Design review of a minibinder against an Acinetobacter DUF3168 domain-containing protein

The binder covers a patch of its target, a DUF3168 domain-containing protein from Acinetobacter, that runs from a largely hydrophobic N-terminal segment and helix to neighbouring loops and strands offering an arginine and exposed backbone groups. All structures and outcomes here come from computation, not measurement.

Target sequence: MNIPPIFPLLAQSPDVTNLISNPDGTIRAFRFGLADEGTEMPYVVWRNISGTSDNNIDDRPNGDQVVIQIDVYGTDDEIVDKLAKAARYAIELDCNVISYRDIDQDPITAEYHIGFDVMWLLPR

Starting binder sequence: MSELEKRIFESMLILSEIAMEGDRFIDELEKKGDKEKAEKIRERFNKIVNSLFQSLLKMLNAAKELEQ

This is the structural model for those sequences.
Amino acid sequence: MNIPPIFPLLAQSPDVTNLISNPDGTIRAFRFGLADEGTEMPYVVWRNISGTSDNNIDDRPNGDQVVIQIDVYGTDDEIVDKLAKAARYAIELDCNVISYRDIDQDPITAEYHIGFDVMWLLPR
Amino acid sequence: MSELEKRIFESMLILSEIAMEGDRFIDELEKKGDKEKAEKIRERFNKIVNSLFQSLLKMLNAAKELEQ
């Protein structure tokens, strides 16, 4: 597998889909920035953080590394924590979790949020 | 898992690869200085990719029901 398959891994996890499934058979898991205002909570978003590596000791670009930022939003702190743990569990066997952001509440929207970053080393 | 389910899941894996390659292409366009064009293409690309993932998921679930 050349890249992290975030959507399929989330979609295969009952612990994830039990929290983010819609009646029409879709799940509330979106590529970066697509969760519009009014999106039902909880939901998961992810994005590629291209070209960044804190361990870039040589001068080469980190083209062999992919870092994905995963964020979980919800109106209930227990549900957000549960979803973040489920999402991490669903994908952690295929990558390395390299950062965690503790639960926080947006001061404007009152939404709870947990985020974490994962890293892949792409096989050659 | 049935052969049909396997093929649908493999399509999701391929779509994940396409999405990452598209992201890299759009990032290169932005670095070349056409930031507005890159953002417009990025928005459209992301909407299409997300719709395709959701359609494949519906197809996978339908395939699972056929195998039951």

The 68-residue binder meets this surface with two helices. The first lies along target Ile3, Pro5 and Pro8, and its Asp23 forms a salt bridge with target Arg31. The second covers target Phe7, Ile27, Arg31, Phe32 and Leu34. Each trial modifies the current lead, initially the starting design, and is compared with it.

1. Swapping Asn46 to Ser is predicted to be harmful. On the binder's second helix, Asn46 hydrogen-bonds to target Arg31 and rests against Phe32 and Leu34. Serine keeps only the Phe32 contact, probably because it is too short to reach the arginine.

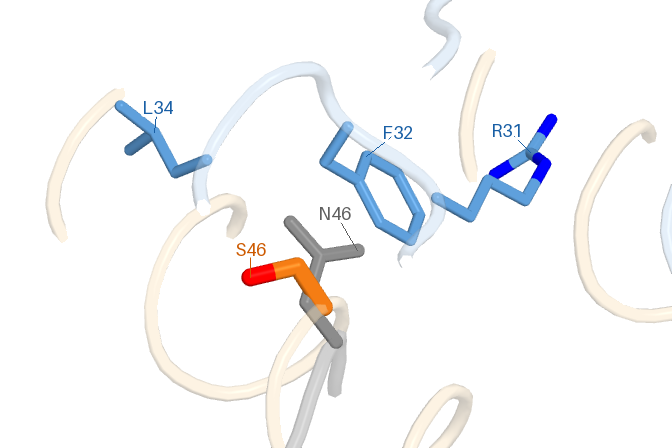
Asn46 to Ser beside target Arg31, Phe32 and Leu34, with the old side chain gray, the new one orange and target residues blue. Throughout, dashed lines are the polar contacts of just the one model drawn; only those that persist from model to model count as bonds in the text.

2. Leu57 to Asp is predicted to be very harmful. This second-helix leucine sits against target Phe7 and Ile27, and with aspartate the binder cannot be placed reliably. Burying a charge against those hydrophobic side chains is the likely cost.

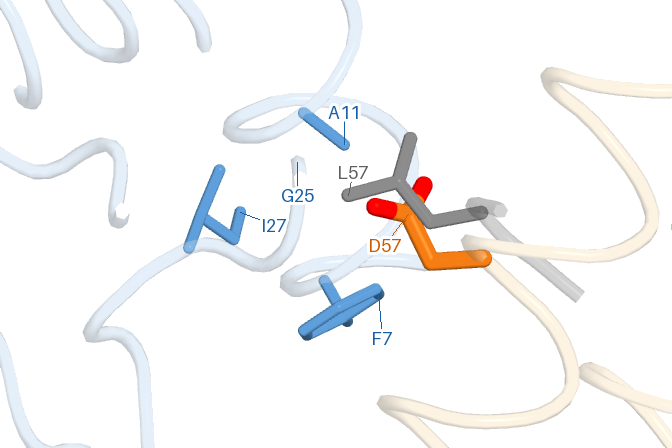
Leu57 to Asp near target Phe7, Ala11, Gly25 and Ile27.

3. Together, Phe9 to Asp and Ser16 to Lys are predicted to be severely harmful. On the first helix, Phe9 covers target Pro8 and Gln12, while Ser16 fits against target Pro5. The variant has no dependable bound model. Lost hydrophobic cover or crowding by lysine could each be responsible.

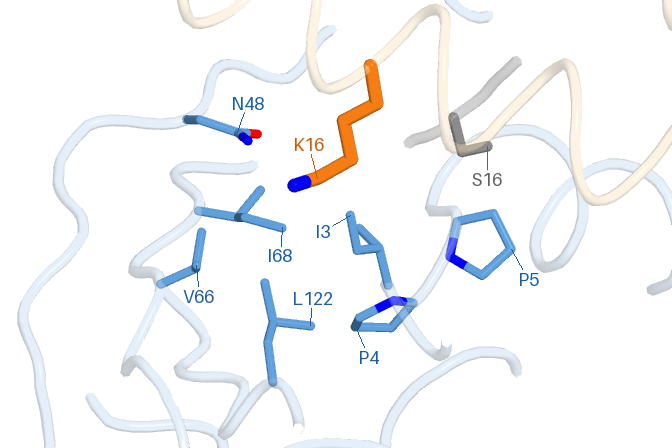
Ser16 to Lys among target residues including Ile3, Pro5, Asn48 and Val66.

4. Lys31 to Arg is predicted to be harmless but brings no gain, so the current lead stays. Neither side chain makes lasting contact with the target from this first-helix position, and the charge is preserved.

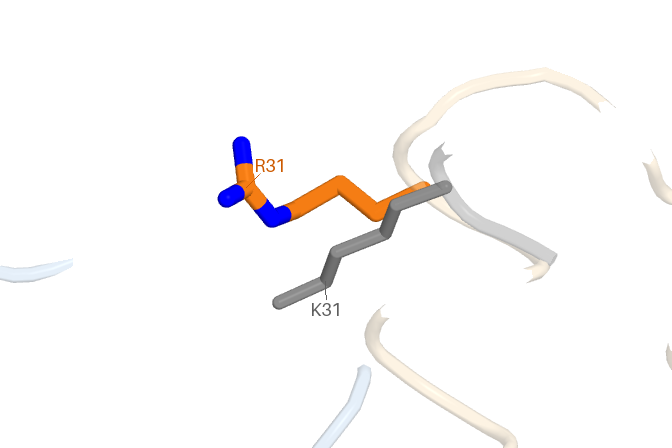
Lys31 to Arg, with no target residue near enough to draw.

5. Changing Asn46 to Ile is predicted to be very harmful. Isoleucine touches target Phe32 but loses Leu34 and the hydrogen bond to Arg31. A branched, nonpolar group may suit the arginine's surroundings even less than serine does.

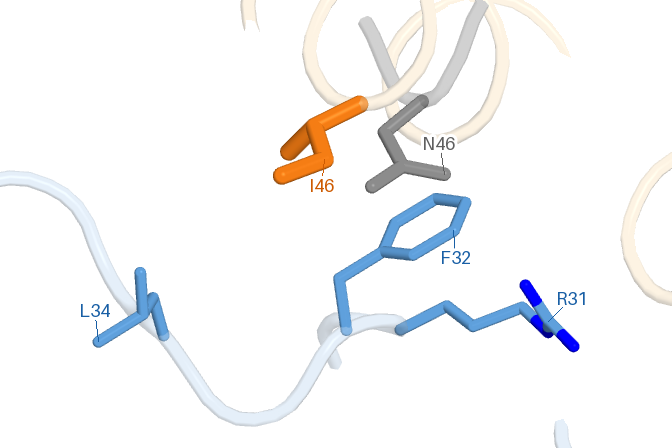
Asn46 to Ile beside target Arg31, Phe32 and Leu34.

6. The pairing of Met12 to Leu with Phe45 to Asp is predicted to be harmful. Leucine preserves methionine's contacts with target Phe7 and Pro8, and binder position 45 only grazes target Arg31 before and after. The contacts do not explain the decline.

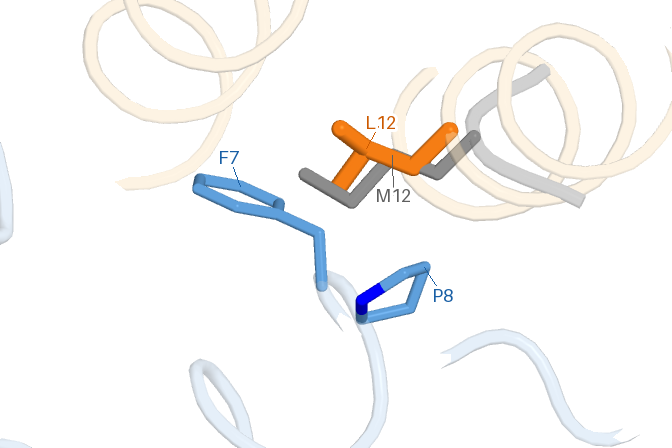
Met12 to Leu beside target Phe7 and Pro8.

7. Asn46 to Glu is predicted to be harmful. Glutamate still lies against target Phe32 and Leu34, yet loses the hydrogen bond to Arg31 despite its complementary charge. The length and geometry of asparagine seem to matter more than charge here.

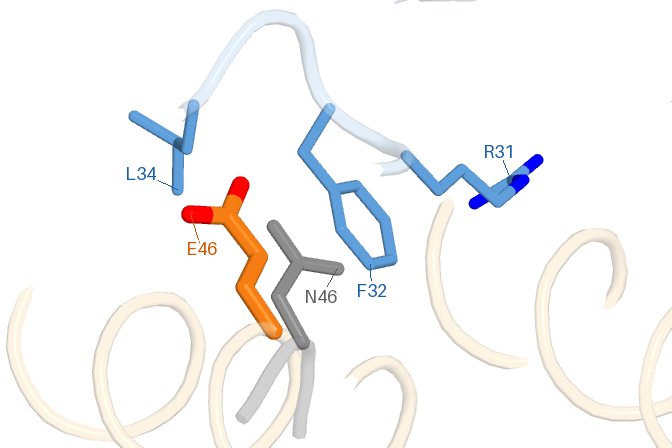
Asn46 to Glu beside target Arg31, Phe32 and Leu34.

8. Swapping Phe53 to Asn is predicted to be helpful, and the variant becomes the current lead. Both side chains touch target Phe7 from the second helix. Elsewhere, binder Asp23 gains contact with target Asn48, and binder Asn50 with target Arg31. Removing the bulky ring may let the helices settle closer to the target's strands.

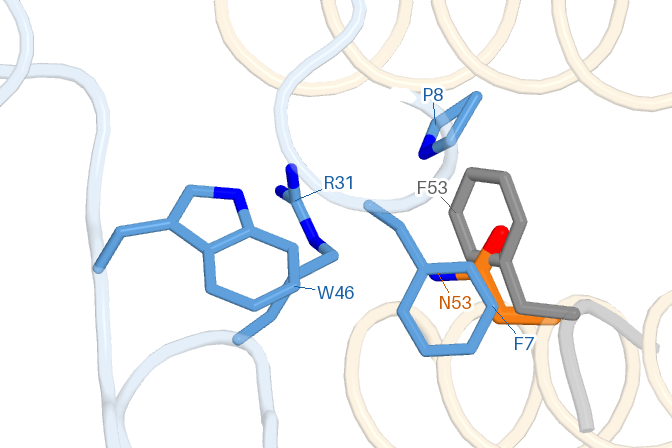
Phe53 to Asn near target Phe7, Pro8, Arg31 and Trp46.

9. Together, Ala19 to Gly and Asn61 to Lys are predicted to be helpful, and both join the current lead. Binder position 19 only brushes target Arg31 either way. Asn61 scarcely reaches target Gly25, whereas the longer lysine lies against it and hydrogen-bonds to its backbone. That bond is a plausible contributor, but neither swap is tested alone.

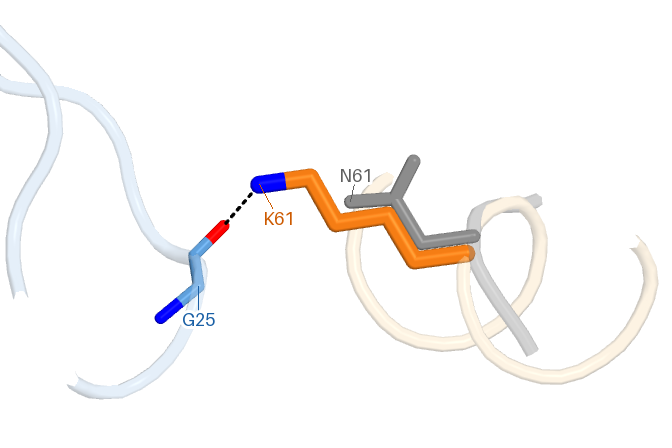
Asn61 to Lys beside target Gly25.

10. Met20 to Phe with Asn50 to Tyr is predicted to be harmful. Phenylalanine keeps methionine's contacts with target Ile3 and Val66 and adds Asn48 and Leu122. In the current lead, Asn50 touches target Phe30 and Arg31 and hydrogen-bonds to the latter's backbone. Tyrosine trades Arg31 for Leu34. The lost bond may outweigh the extra packing, though either swap could be at fault.

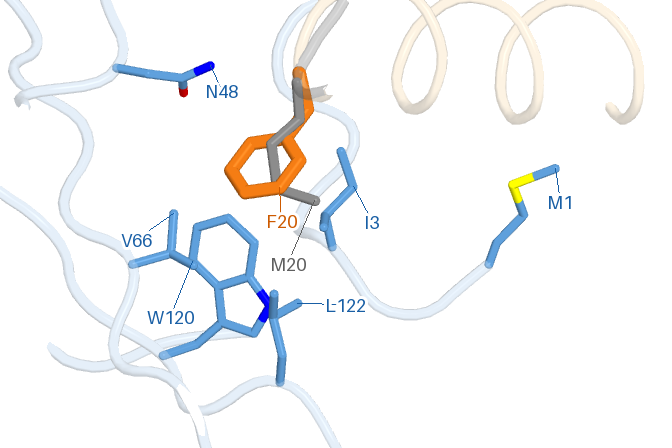
Met20 to Phe among target residues including Ile3, Asn48, Val66 and Leu122.

11. Combining Met12 to Leu and Lys58 to Arg is predicted to be neutral, and neither is kept. Leucine retains target Phe7 but loses Pro8. Lys58 touches target Asp24, and arginine adds a salt bridge there and contact with Thr26. Binder Gln54 gains a bond to the target backbone while binder Asn46 and Lys61 lose theirs, so the changes may cancel.

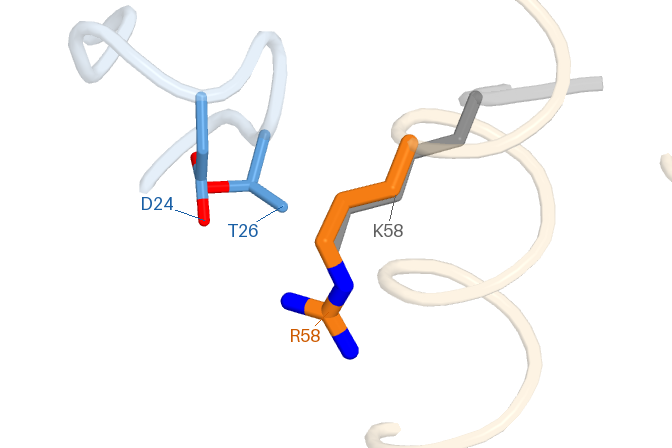
Lys58 to Arg beside target Asp24 and Thr26.

12. Arg42 to Gln and Lys58 to Arg are jointly predicted to be harmless, without displacing the current lead. Binder position 42 goes from no stable contact to a glancing one with target Arg31. Arg58 hydrogen-bonds to the backbone of target Asp24 and touches Gly25 and Thr26, perhaps too peripherally to add much.

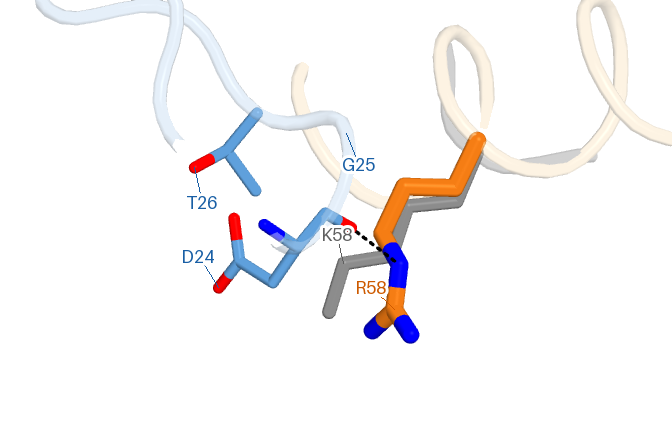
Lys58 to Arg beside target Asp24, Gly25 and Thr26.

13. The pairing of Asn46 to Ile with Lys61 to Leu is predicted to be very harmful. Ile46 touches target Phe32 but forfeits asparagine's hydrogen bonds to Arg31 and the Phe32 backbone. Leu61 stays against target Gly25 without lysine's backbone bond. Trial 5 suggests that the isoleucine alone could account for much of the damage.

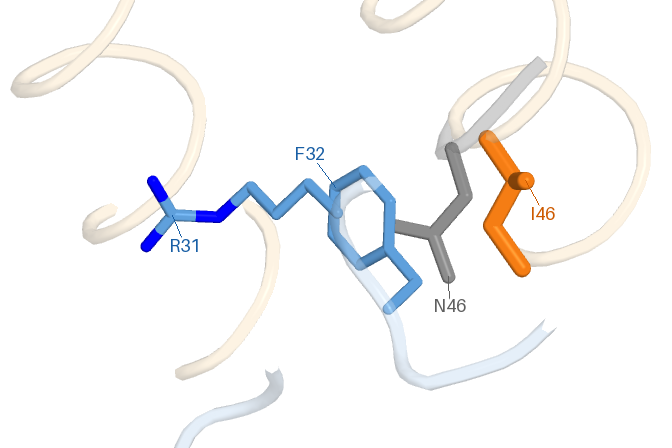
Asn46 to Ile beside target Arg31 and Phe32.

14. Arg24 to Leu with Asn50 to Leu is predicted to be severely harmful. Binder position 24 only skims the target in either form. Leu50, like tyrosine earlier, meets target Phe30 and Leu34 but loses the bond to the Arg31 backbone. This suggests that asparagine matters here, although removing the charge of binder Arg24 may also contribute.

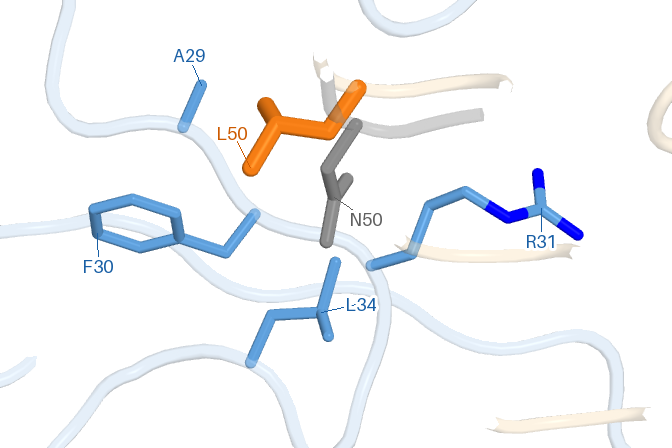
Asn50 to Leu near target Ala29, Phe30, Arg31 and Leu34.

15. Together, Asn46 to Tyr and Gln54 to Leu are predicted to be very harmful. Gln54 lies against target Phe7 and Thr26 and hydrogen-bonds to the Ile27 backbone, while binder Asn46 bonds to target Arg31 and Phe32. No reliable binding arrangement emerges, possibly because the second helix loses both polar anchors.

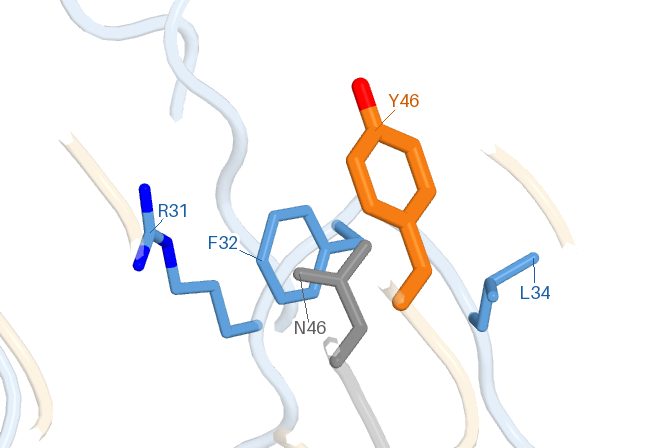
Asn46 to Tyr beside target Arg31, Phe32 and Leu34.

16. Asn46 to Ser, repeated on the current lead, is predicted to be harmful. Serine touches target Phe32 and Leu34 and hydrogen-bonds to the Leu34 backbone, but gives up the bonds to Arg31 and Phe32. Binder Val49 and Asn50 also lose their packing against target Arg31, and the new bond apparently cannot compensate.

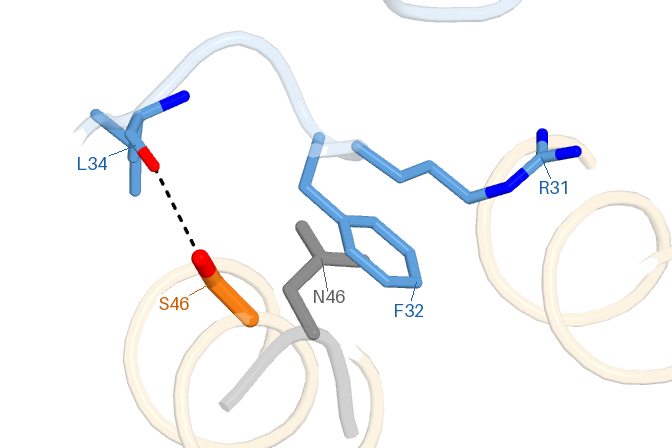
Asn46 to Ser beside target Arg31, Phe32 and Leu34.

The best design overall comes from trial 9. It carries Phe53 to Asn, Ala19 to Gly and Asn61 to Lys, is predicted to be far better than the start, and has a confidently modelled interface.

Final binder sequence: MSELEKRIFESMLILSEIGMEGDRFIDELEKKGDKEKAEKIRERFNKIVNSLNQSLLKMLKAAKELEQ

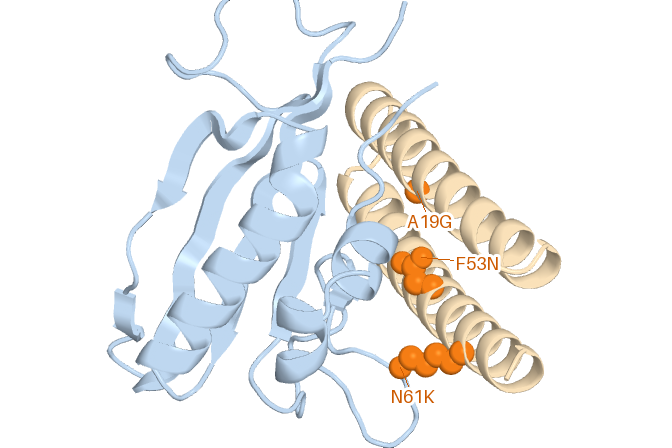
The final complex, with the target pale blue, the binder pale orange and side chains that differ from the start as orange spheres.

The predictions favor a binder that meets target Arg31 and the nearby backbone with polar side chains. Binder Asn46 has the strongest support, since serine, isoleucine and glutamate each fare worse. The amides of binder Asn50 and Gln54 also appear valuable, though they are tested only in paired swaps, and the salt bridge from binder Asp23 is present but untested. Asparagine is favored over phenylalanine at binder position 53, and Gly19 and Lys61 are favored as a pair.

Over the hydrophobic surface, the favored design keeps Leu57 against target Phe7 and Ile27, with binder Phe9, Met12, Met20 and the small Ser16 along the target's N-terminal region. The predictions argue against putting charges into this patch, and against trading the hydrogen-bonding amides at binder positions 46, 50 and 54 for nonpolar or aromatic side chains.